The target is 4a-hydroxytetrahydrobiopterin dehydratase from Penicillium.

Target sequence: MASLDNLKASEGEDSSLLKEEIQRLVDTAGWQLQNGDEIQKTYHCRTWTKISDFFTGVATKCKEVNHHPKVILDYNSITFFWKTHSPPGLSQKDVHMADFCDAWAKVVKTVPAESAPTCSDA

Starting minibinder: NDEELAEEAYEFLRSGRKDEEKTREYLEEARRKVERYAGDRGSNYYSIFKIIVRMLERKLRRERD

Predicted starting complex, target first:
């Protein structure tokens, strides 16, 4: 298990609770902590339509929460990066959005990377 | 359960099948879930079913055109 000693909680957060939540995401849900203030995860889908739906669903949730990620879209994958800019650090919004991404992934039915198509399959 | 309903509705949506009756059935079920979870802190399925409702509403409009 990776230590979260570097965790940079956004000002006003309960740092110990946030650390527990981030630890859960890292240990059990495949999220990766970067720079102490950002978490990321990549999902793979069998079709571009599913990648598009994944993004659109997360974007809809972003409007409701007023919290937005960095996103990298590729033909068979989508990567989300969550952090909080004001105040800077990680916040419960980052945790909630990570959990939403994981819940939406189950509905869309993301696949392991080795099951995703290559360019020649498209 | 809620995961199964959301998954089934999504699969139906992505099947491309034109079926106004089935579309309305899923829409009614998804709307009931939205109401059931309104105000439920931390429920991801509130947000998921709102998305499903919007997709079903869009599909229904296209089938009428």
């Amino acid at each position: 298990m990776a230590s979260l000693d570097n965790l940079k909680a956004s000002e006003g957060e309960d740092s110990s609770l946030l650390k527990e939540e981030i630890q859960r995401l890292v240990d059990t849900a495949g999220w990766q902590l970067q720079n102490g203030d950002e978490i990321q995860k990549t999902y793979h889908c069998r079709t571009w339509t599913k990648i598009s739906d994944f993004f659109t669903g997360v974007a809809t949730k972003c409007k409701e929460v007023n919290h937005h990620p960095k996103v990298i879209l590729d033909y068979n994958s989508i990567t989300f990066f969550w952090k909080t800019h004001s105040p800077p650090g990680l916040s419960q919004k980052d945790v909630h959005m990570a959990d939403f991404c994981d819940a939406w992934a189950k509905v869309v039915k993301t696949v392991p990377a080795e099951s995703a198509p290559t360019c020649s399959d498209a | 359960n809620d995961e199964e309903l959301a998954e089934e509705a999504y699969e139906f949506l992505r099947s491309g099948r034109k079926d106004e009756e089935k579309t309305r059935e899923y829409l009614e079920e998804a709307r009931r879930k939205v109401e059931r979870y309104a105000g439920d802190r931390g429920s991801n399925y509130y947000s998921i079913f709102k998305i499903i409702v919007r997709m079903l509403e869009r599909k229904l409009r296209r089938e009428r055109d």

Every structure and change in binding described here is computed rather than measured.

Would binding suffer if we made the swaps Y10M and S47N? In the starting design, our parent sequence, Tyr10 hydrogen-bonds to the target's Asp53 and rests against Val107 and Val108, while Ser47 hydrogen-bonds to the target's Lys61 and Glu64. Yes, predicted binding suffers badly. Met10 still reaches the hydrophobic surface but loses the bond to Asp53, and Asn47 keeps only the bond to Lys61. Either missing hydrogen bond could contribute.

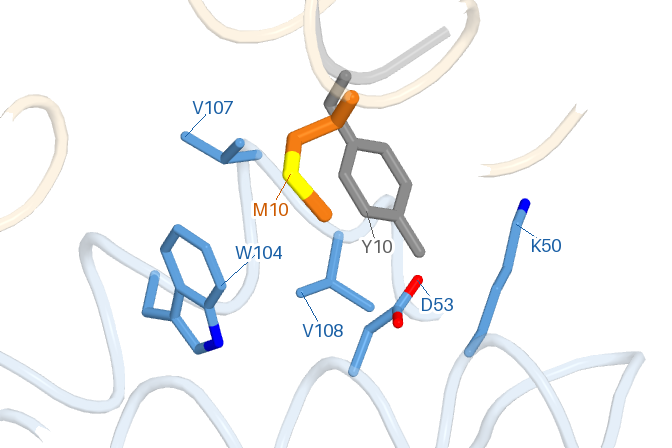
Y10M is shown with the old side chain gray, the new one orange, and target residues including Asp53, Trp104 and Val107 blue. Only one of the repeated predictions is pictured each time, with dashes for its possible hydrogen bonds; the text counts only contacts that most of the models share.

Is the binder worse than the parent sequence after N44E and I48S? Its Asn44 and Ile48, on helix 3, both lie against the target's Phe100 and Ala103, and Ile48 also meets Trp104 and Val107. Yes, it is predicted to bind far worse. Glu44 only grazes the target, and Ser48 retains just Trp104, so the likely cost is leaving a hydrophobic patch uncovered.

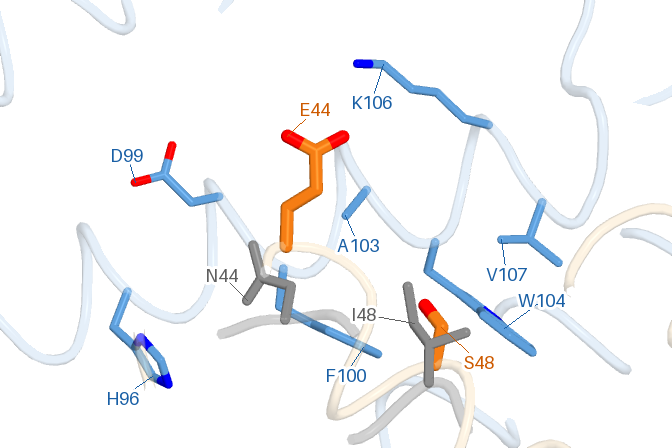
I48S and N44E are shown with the target's Phe100, Ala103, Trp104 and Val107.

Where do N44K and I48R belong, replacing those same residues over the Phe100 patch: stronger binder, weaker binder, or no change? A much weaker binder, by prediction. No reliable bound arrangement emerges, so there are no new contacts to inspect. Plausibly, long charged side chains are too costly to bury against this nonpolar surface.

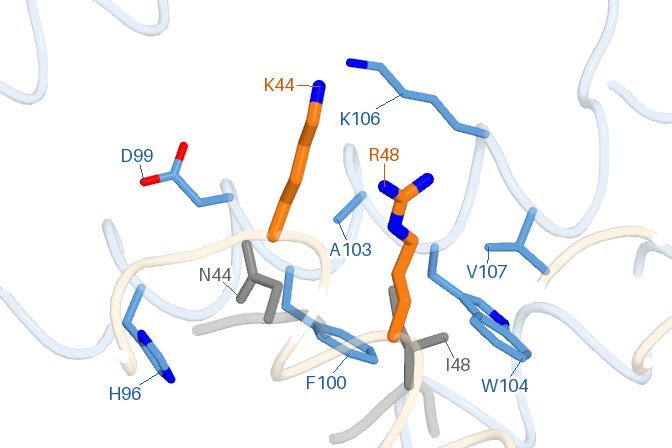
I48R and N44K appear with the target's Phe100, Ala103 and Trp104.

If R14A and M55I were made, would binding suffer? The binder's Arg14 touches the target's Thr49 and forms a salt bridge with Asp53, which the binder's Met55 only brushes. Yes, modelled binding weakens. Ala14 scarcely reaches the target, and although Ile55 settles against Asp53, that apparently fails to replace what arginine supplies.

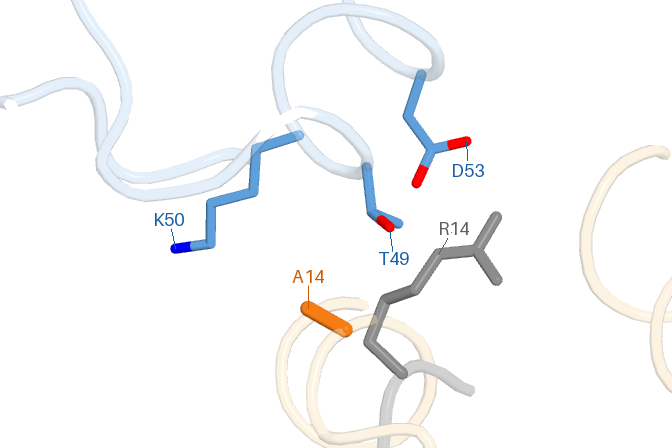
R14A is drawn with the target's Thr49, Lys50 and Asp53.

Do R14N and S47R make a worse binder? This round replaces Arg14, with its bridge to the target's Asp53, and Ser47, with its hydrogen bonds to Lys61 and Glu64. No, it is expected to bind about the same, and the parent sequence stays. Asn14 makes only glancing contact. Arg47 forms a salt bridge with Glu64 but sits near the positive Lys61, and the binder's Lys50 loses its own bridge to Glu64. Gains and losses may simply cancel.

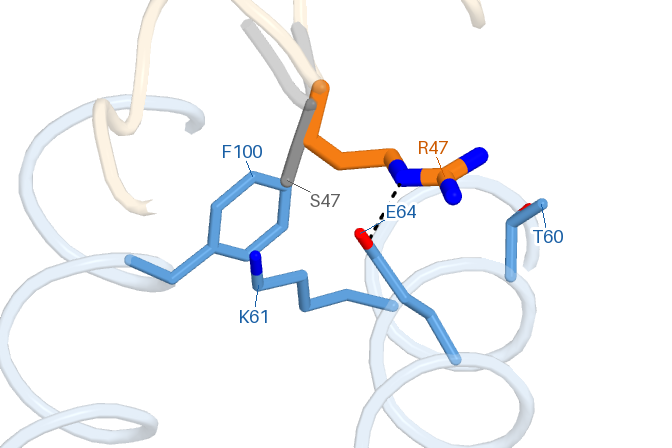
S47R is shown with the target's Lys61, Glu64 and Phe100.

Which bin takes I48V with K50E: stronger, weaker, or unchanged? The binder's Ile48 spans the hydrophobic patch, and its Lys50 pairs with the target's Glu64. Weaker, the prediction says. Valine, just one carbon smaller, holds only Trp104, while Glu50 puts a negative charge beside Glu64. Poorer packing and repulsion are both reasonable explanations, and this round cannot separate them.

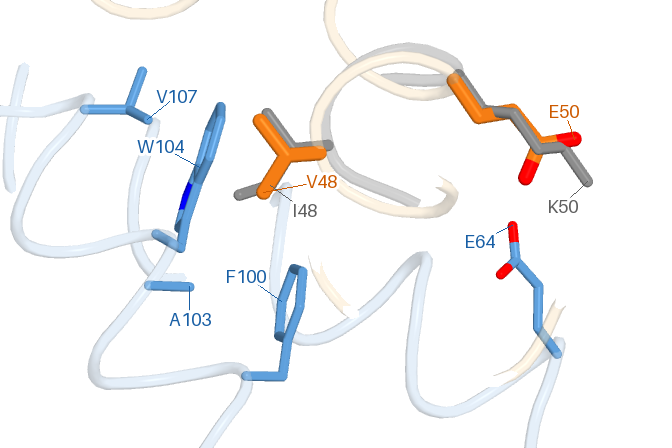
I48V and K50E appear with the target's Glu64, Phe100 and Trp104.

Would E3F and Y10E hurt binding? The binder's Glu3 hardly reaches the target's Lys106, whereas Tyr10 engages Asp53, Val107 and Val108. Yes, computed binding falls steeply. Phe3 gains contact with Lys106 and Val107, but Glu10 sets one acid beside another, Asp53, and the binder's Arg14 loses its salt bridge there. Disruption around Asp53 probably outweighs anything the new ring offers.

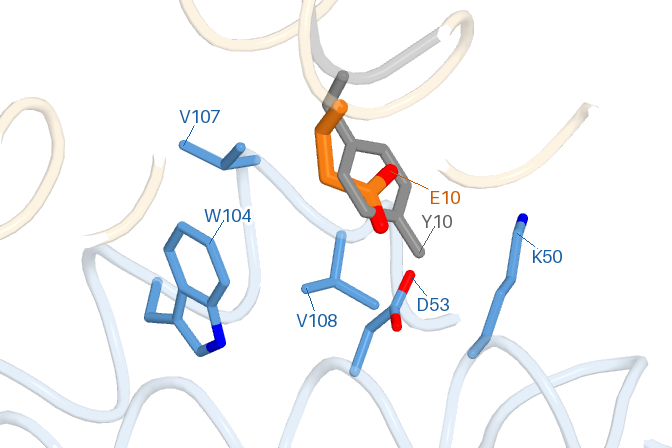
Y10E is drawn with the target's Asp53, Val107 and Val108.

Is the binder worse after Y10F and M55K? Tyr10 offers its hydroxyl to the target's Asp53, and Met55 sits at the edge of contact with that same residue. Yes, it is predicted to be far worse. Phe10 preserves the ring contacts and adds Trp104, but cannot make the hydrogen bond. Lys55 remains marginal, and the binder's Arg14 moves close to the target's like-charged Lys50. This suggests the hydroxyl matters, though the lysine swap may share the blame.

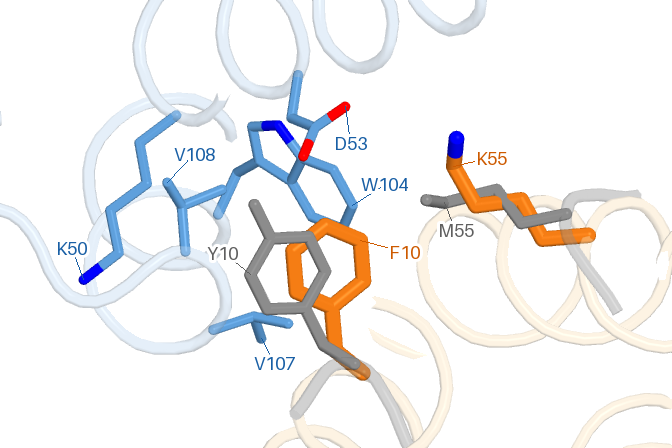
Y10F and M55K are shown with the target's Lys50, Asp53 and Trp104.

How would you sort Y10Q with E11R: stronger, weaker, or no change? Tyr10 supplies both a ring and a bond to the target's Asp53, while Glu11 only skims the target's Lys50 and Lys109. Much weaker, as modelled. Gln10 does hydrogen-bond to Asp53, yet loses Val108. Arg11 finds no lasting partner, and the binder's Arg14 gives up its salt bridge. A hydrogen bond without the ring seems insufficient, although Arg11 could also contribute.

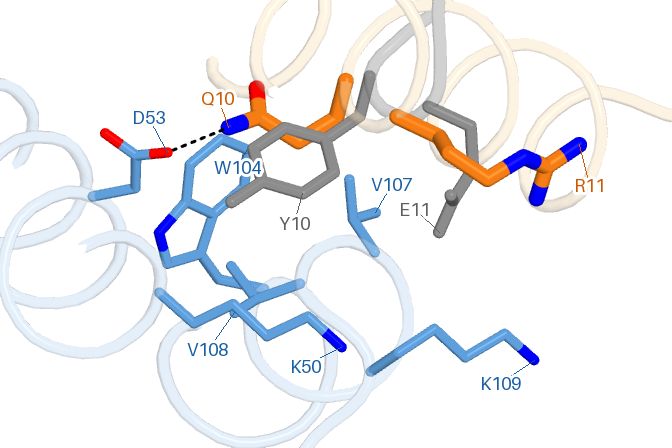
Y10Q and E11R appear with the target's Lys50, Asp53, Val108 and Lys109.

If we made R14H and V53I, would binding suffer? The binder's Arg14 leans on the target's Thr49 and bridges to Asp53, while its Val53 has no stable contact with the target. No, predicted binding actually improves, and both swaps enter the parent sequence. His14 gives up the salt bridge, hydrogen-bonds to the target's Thr47 and nestles against Thr49 and Lys50. A compact, mostly neutral ring may suit that lysine's neighborhood better than arginine does. Ile53 stays off the interface, but an indirect contribution remains possible.

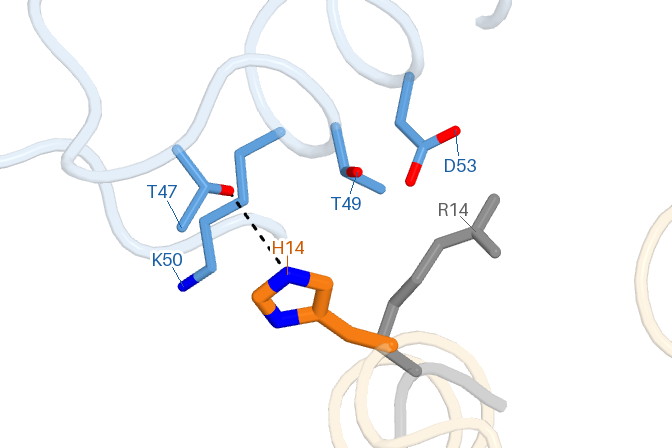
R14H is drawn with the target's Thr47, Thr49, Lys50 and Asp53.

Are we worse off than this new parent sequence after Y10A and H14Q? Tyr10 now touches the target's Lys50 as well as Asp53 and both valines, and His14 bonds to Thr47. Yes, expected binding is far worse. Ala10 retains only a trace of contact with Val107, and Gln14 hydrogen-bonds to the target's Lys50 instead of Thr47. The binder's Glu7 gains a salt bridge to Lys109, but bridges elsewhere disappear. Removing both rings likely leaves too little surface in contact.

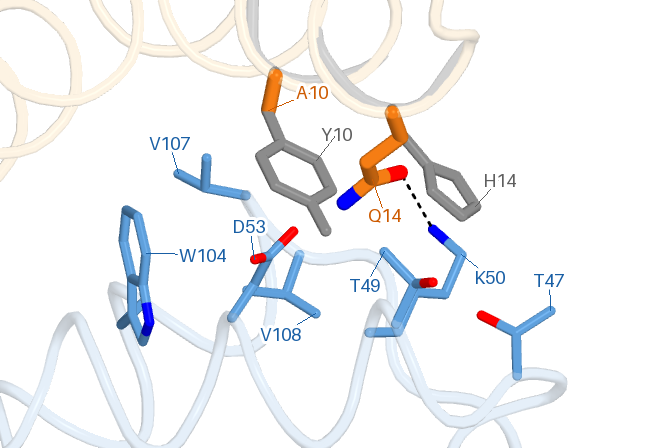
Y10A and H14Q are shown with the target's Thr47, Lys50, Asp53 and Val107.

Stronger, weaker, or unchanged: where do H14N and I48F fall? His14 sits by the target's Thr47, Thr49 and Lys50, and Ile48 covers the hydrophobic patch. Much weaker, in the prediction. Asn14 keeps only Lys50. Phe48 meets the same residues as isoleucine, but the binder's Asn44 loses Ala103 and its Lys50 loses Glu64. The bulkier ring may nudge helix 3 out of place, though its effect cannot be separated from losing histidine.

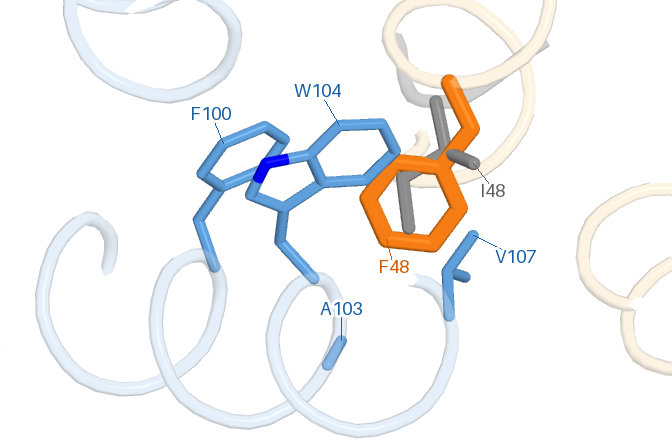
I48F appears with the target's Phe100, Ala103, Trp104 and Val107.

Would binding suffer with Y10W and I51N? Tyr10 bonds to the target's Asp53, and Ile51 fits against the target's Gly57, Thr60 and Trp104. Yes, the computed loss is large. Trp10 makes broad contact without that hydrogen bond, and the binder's His14 switches from Thr47 to Asp53. Asn51 bonds to the backbone of Gly57 but loses Thr60. An oversized ring, a polar group in a nonpolar spot, or both could be responsible.

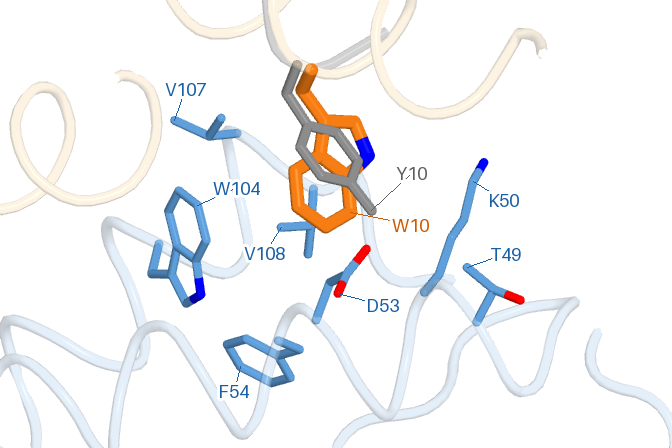
Y10W is drawn with the target's Lys50, Asp53, Trp104 and Val108.

Is this a worse binder after E7I and H14E? Glu7 lies along the target's Lys109, and His14 engages Thr47, Thr49 and Lys50. No, it is predicted to bind about the same, so neither swap is kept. Ile7 maintains the Lys109 contact. Glu14 forms a salt bridge with the target's Lys50, while the binder's Glu11 shifts its bridge from that lysine to Lys109. These pairings may compensate for the lost histidine contacts.

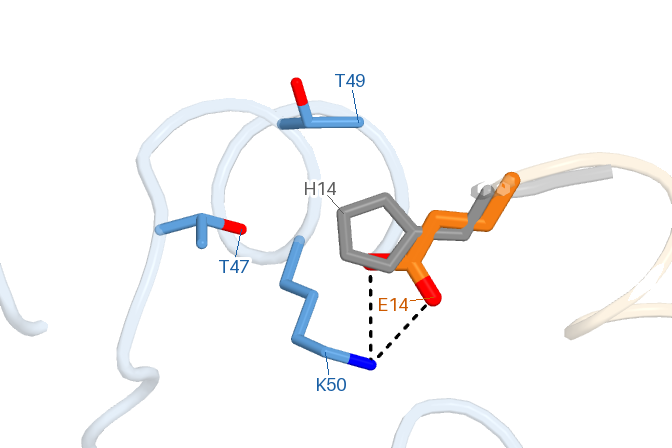
H14E is shown with the target's Thr47, Thr49 and Lys50.

Into which bin go E7A and S43N: stronger, weaker, or no change? Glu7 rests on the target's Lys109, and Ser43, in a binder loop, has no persistent target contact. Stronger, by prediction, and both swaps join the parent sequence. Ala7 merely brushes the target, and Asn43 still has no steady partner there. The binder's Glu3 now meets Lys106, while Tyr10 loses Val107. These contacts do not readily explain the gain.

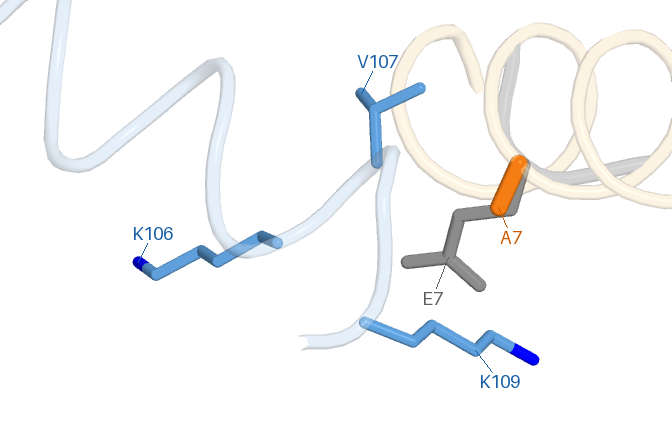
E7A appears with the target's Lys106, Val107 and Lys109.

If N44W and I48E were made, would binding suffer? Asn44 still touches the target's Phe100 and Ala103, and Ile48 reaches those plus Trp104 and Val107. Yes, modelled binding suffers greatly. Trp44 adds contact with Asp99, and Glu48 hydrogen-bonds to the backbone of Trp104 but loses Val107. The cost of burying an acid probably exceeds those gains, though the bulky tryptophan may also hurt.

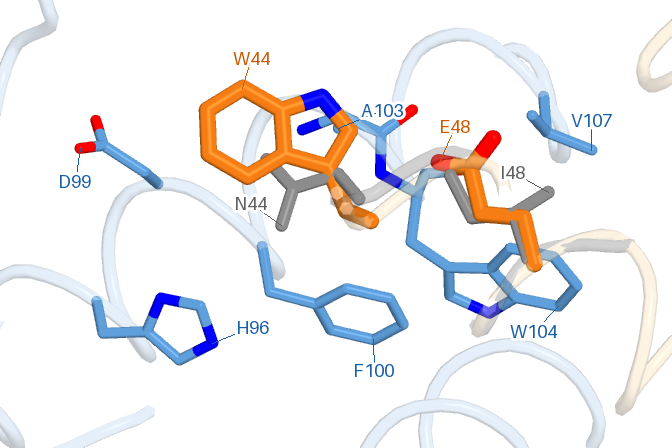
I48E and N44W are drawn with the target's Asp99, Phe100, Trp104 and Val107.

The best design therefore carries R14H, V53I, E7A and S43N. It is predicted to bind far better than the starting design, with a confidently modelled interface.

Its sequence: NDEELAAEAYEFLHSGRKDEEKTREYLEEARRKVERYAGDRGNNYYSIFKIIIRMLERKLRRERD

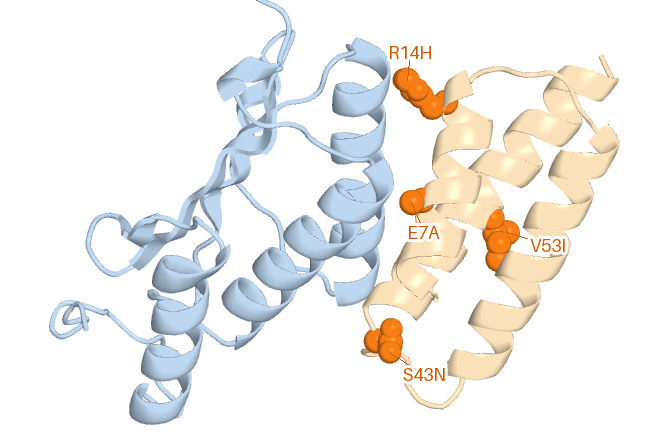
The whole final complex shows the target in pale blue and the binder in pale orange, with the side chains changed by E7A, R14H, S43N and V53I as orange spheres.

So what does this target want from a binder? Because the swaps come in pairs, each single-position preference is an inference. On helix 3, the predictions favor isoleucine at 48 over the target's Phe100, Ala103, Trp104 and Val107, and another at 51 against Gly57, Thr60 and Trp104. The binder's Asn44, Ile52 and Met55 complete that cover. At the polar edge, they favor Ser47 bonding to the target's Lys61 and Glu64, and a lysine at binder position 50 paired with Glu64.

On helix 1, the predictions favor tyrosine at 10, the only residue tried there that combines a ring with a hydrogen bond to the target's Asp53. Position 14 is more forgiving: histidine suits the target's Thr47, Thr49 and Lys50, and glutamate appears workable. Position 7 can be as small as alanine. The predictions argue against replacing Tyr10, against smaller, bulkier or charged residues at 48, and against placing acids next to the target's Asp53 or Glu64.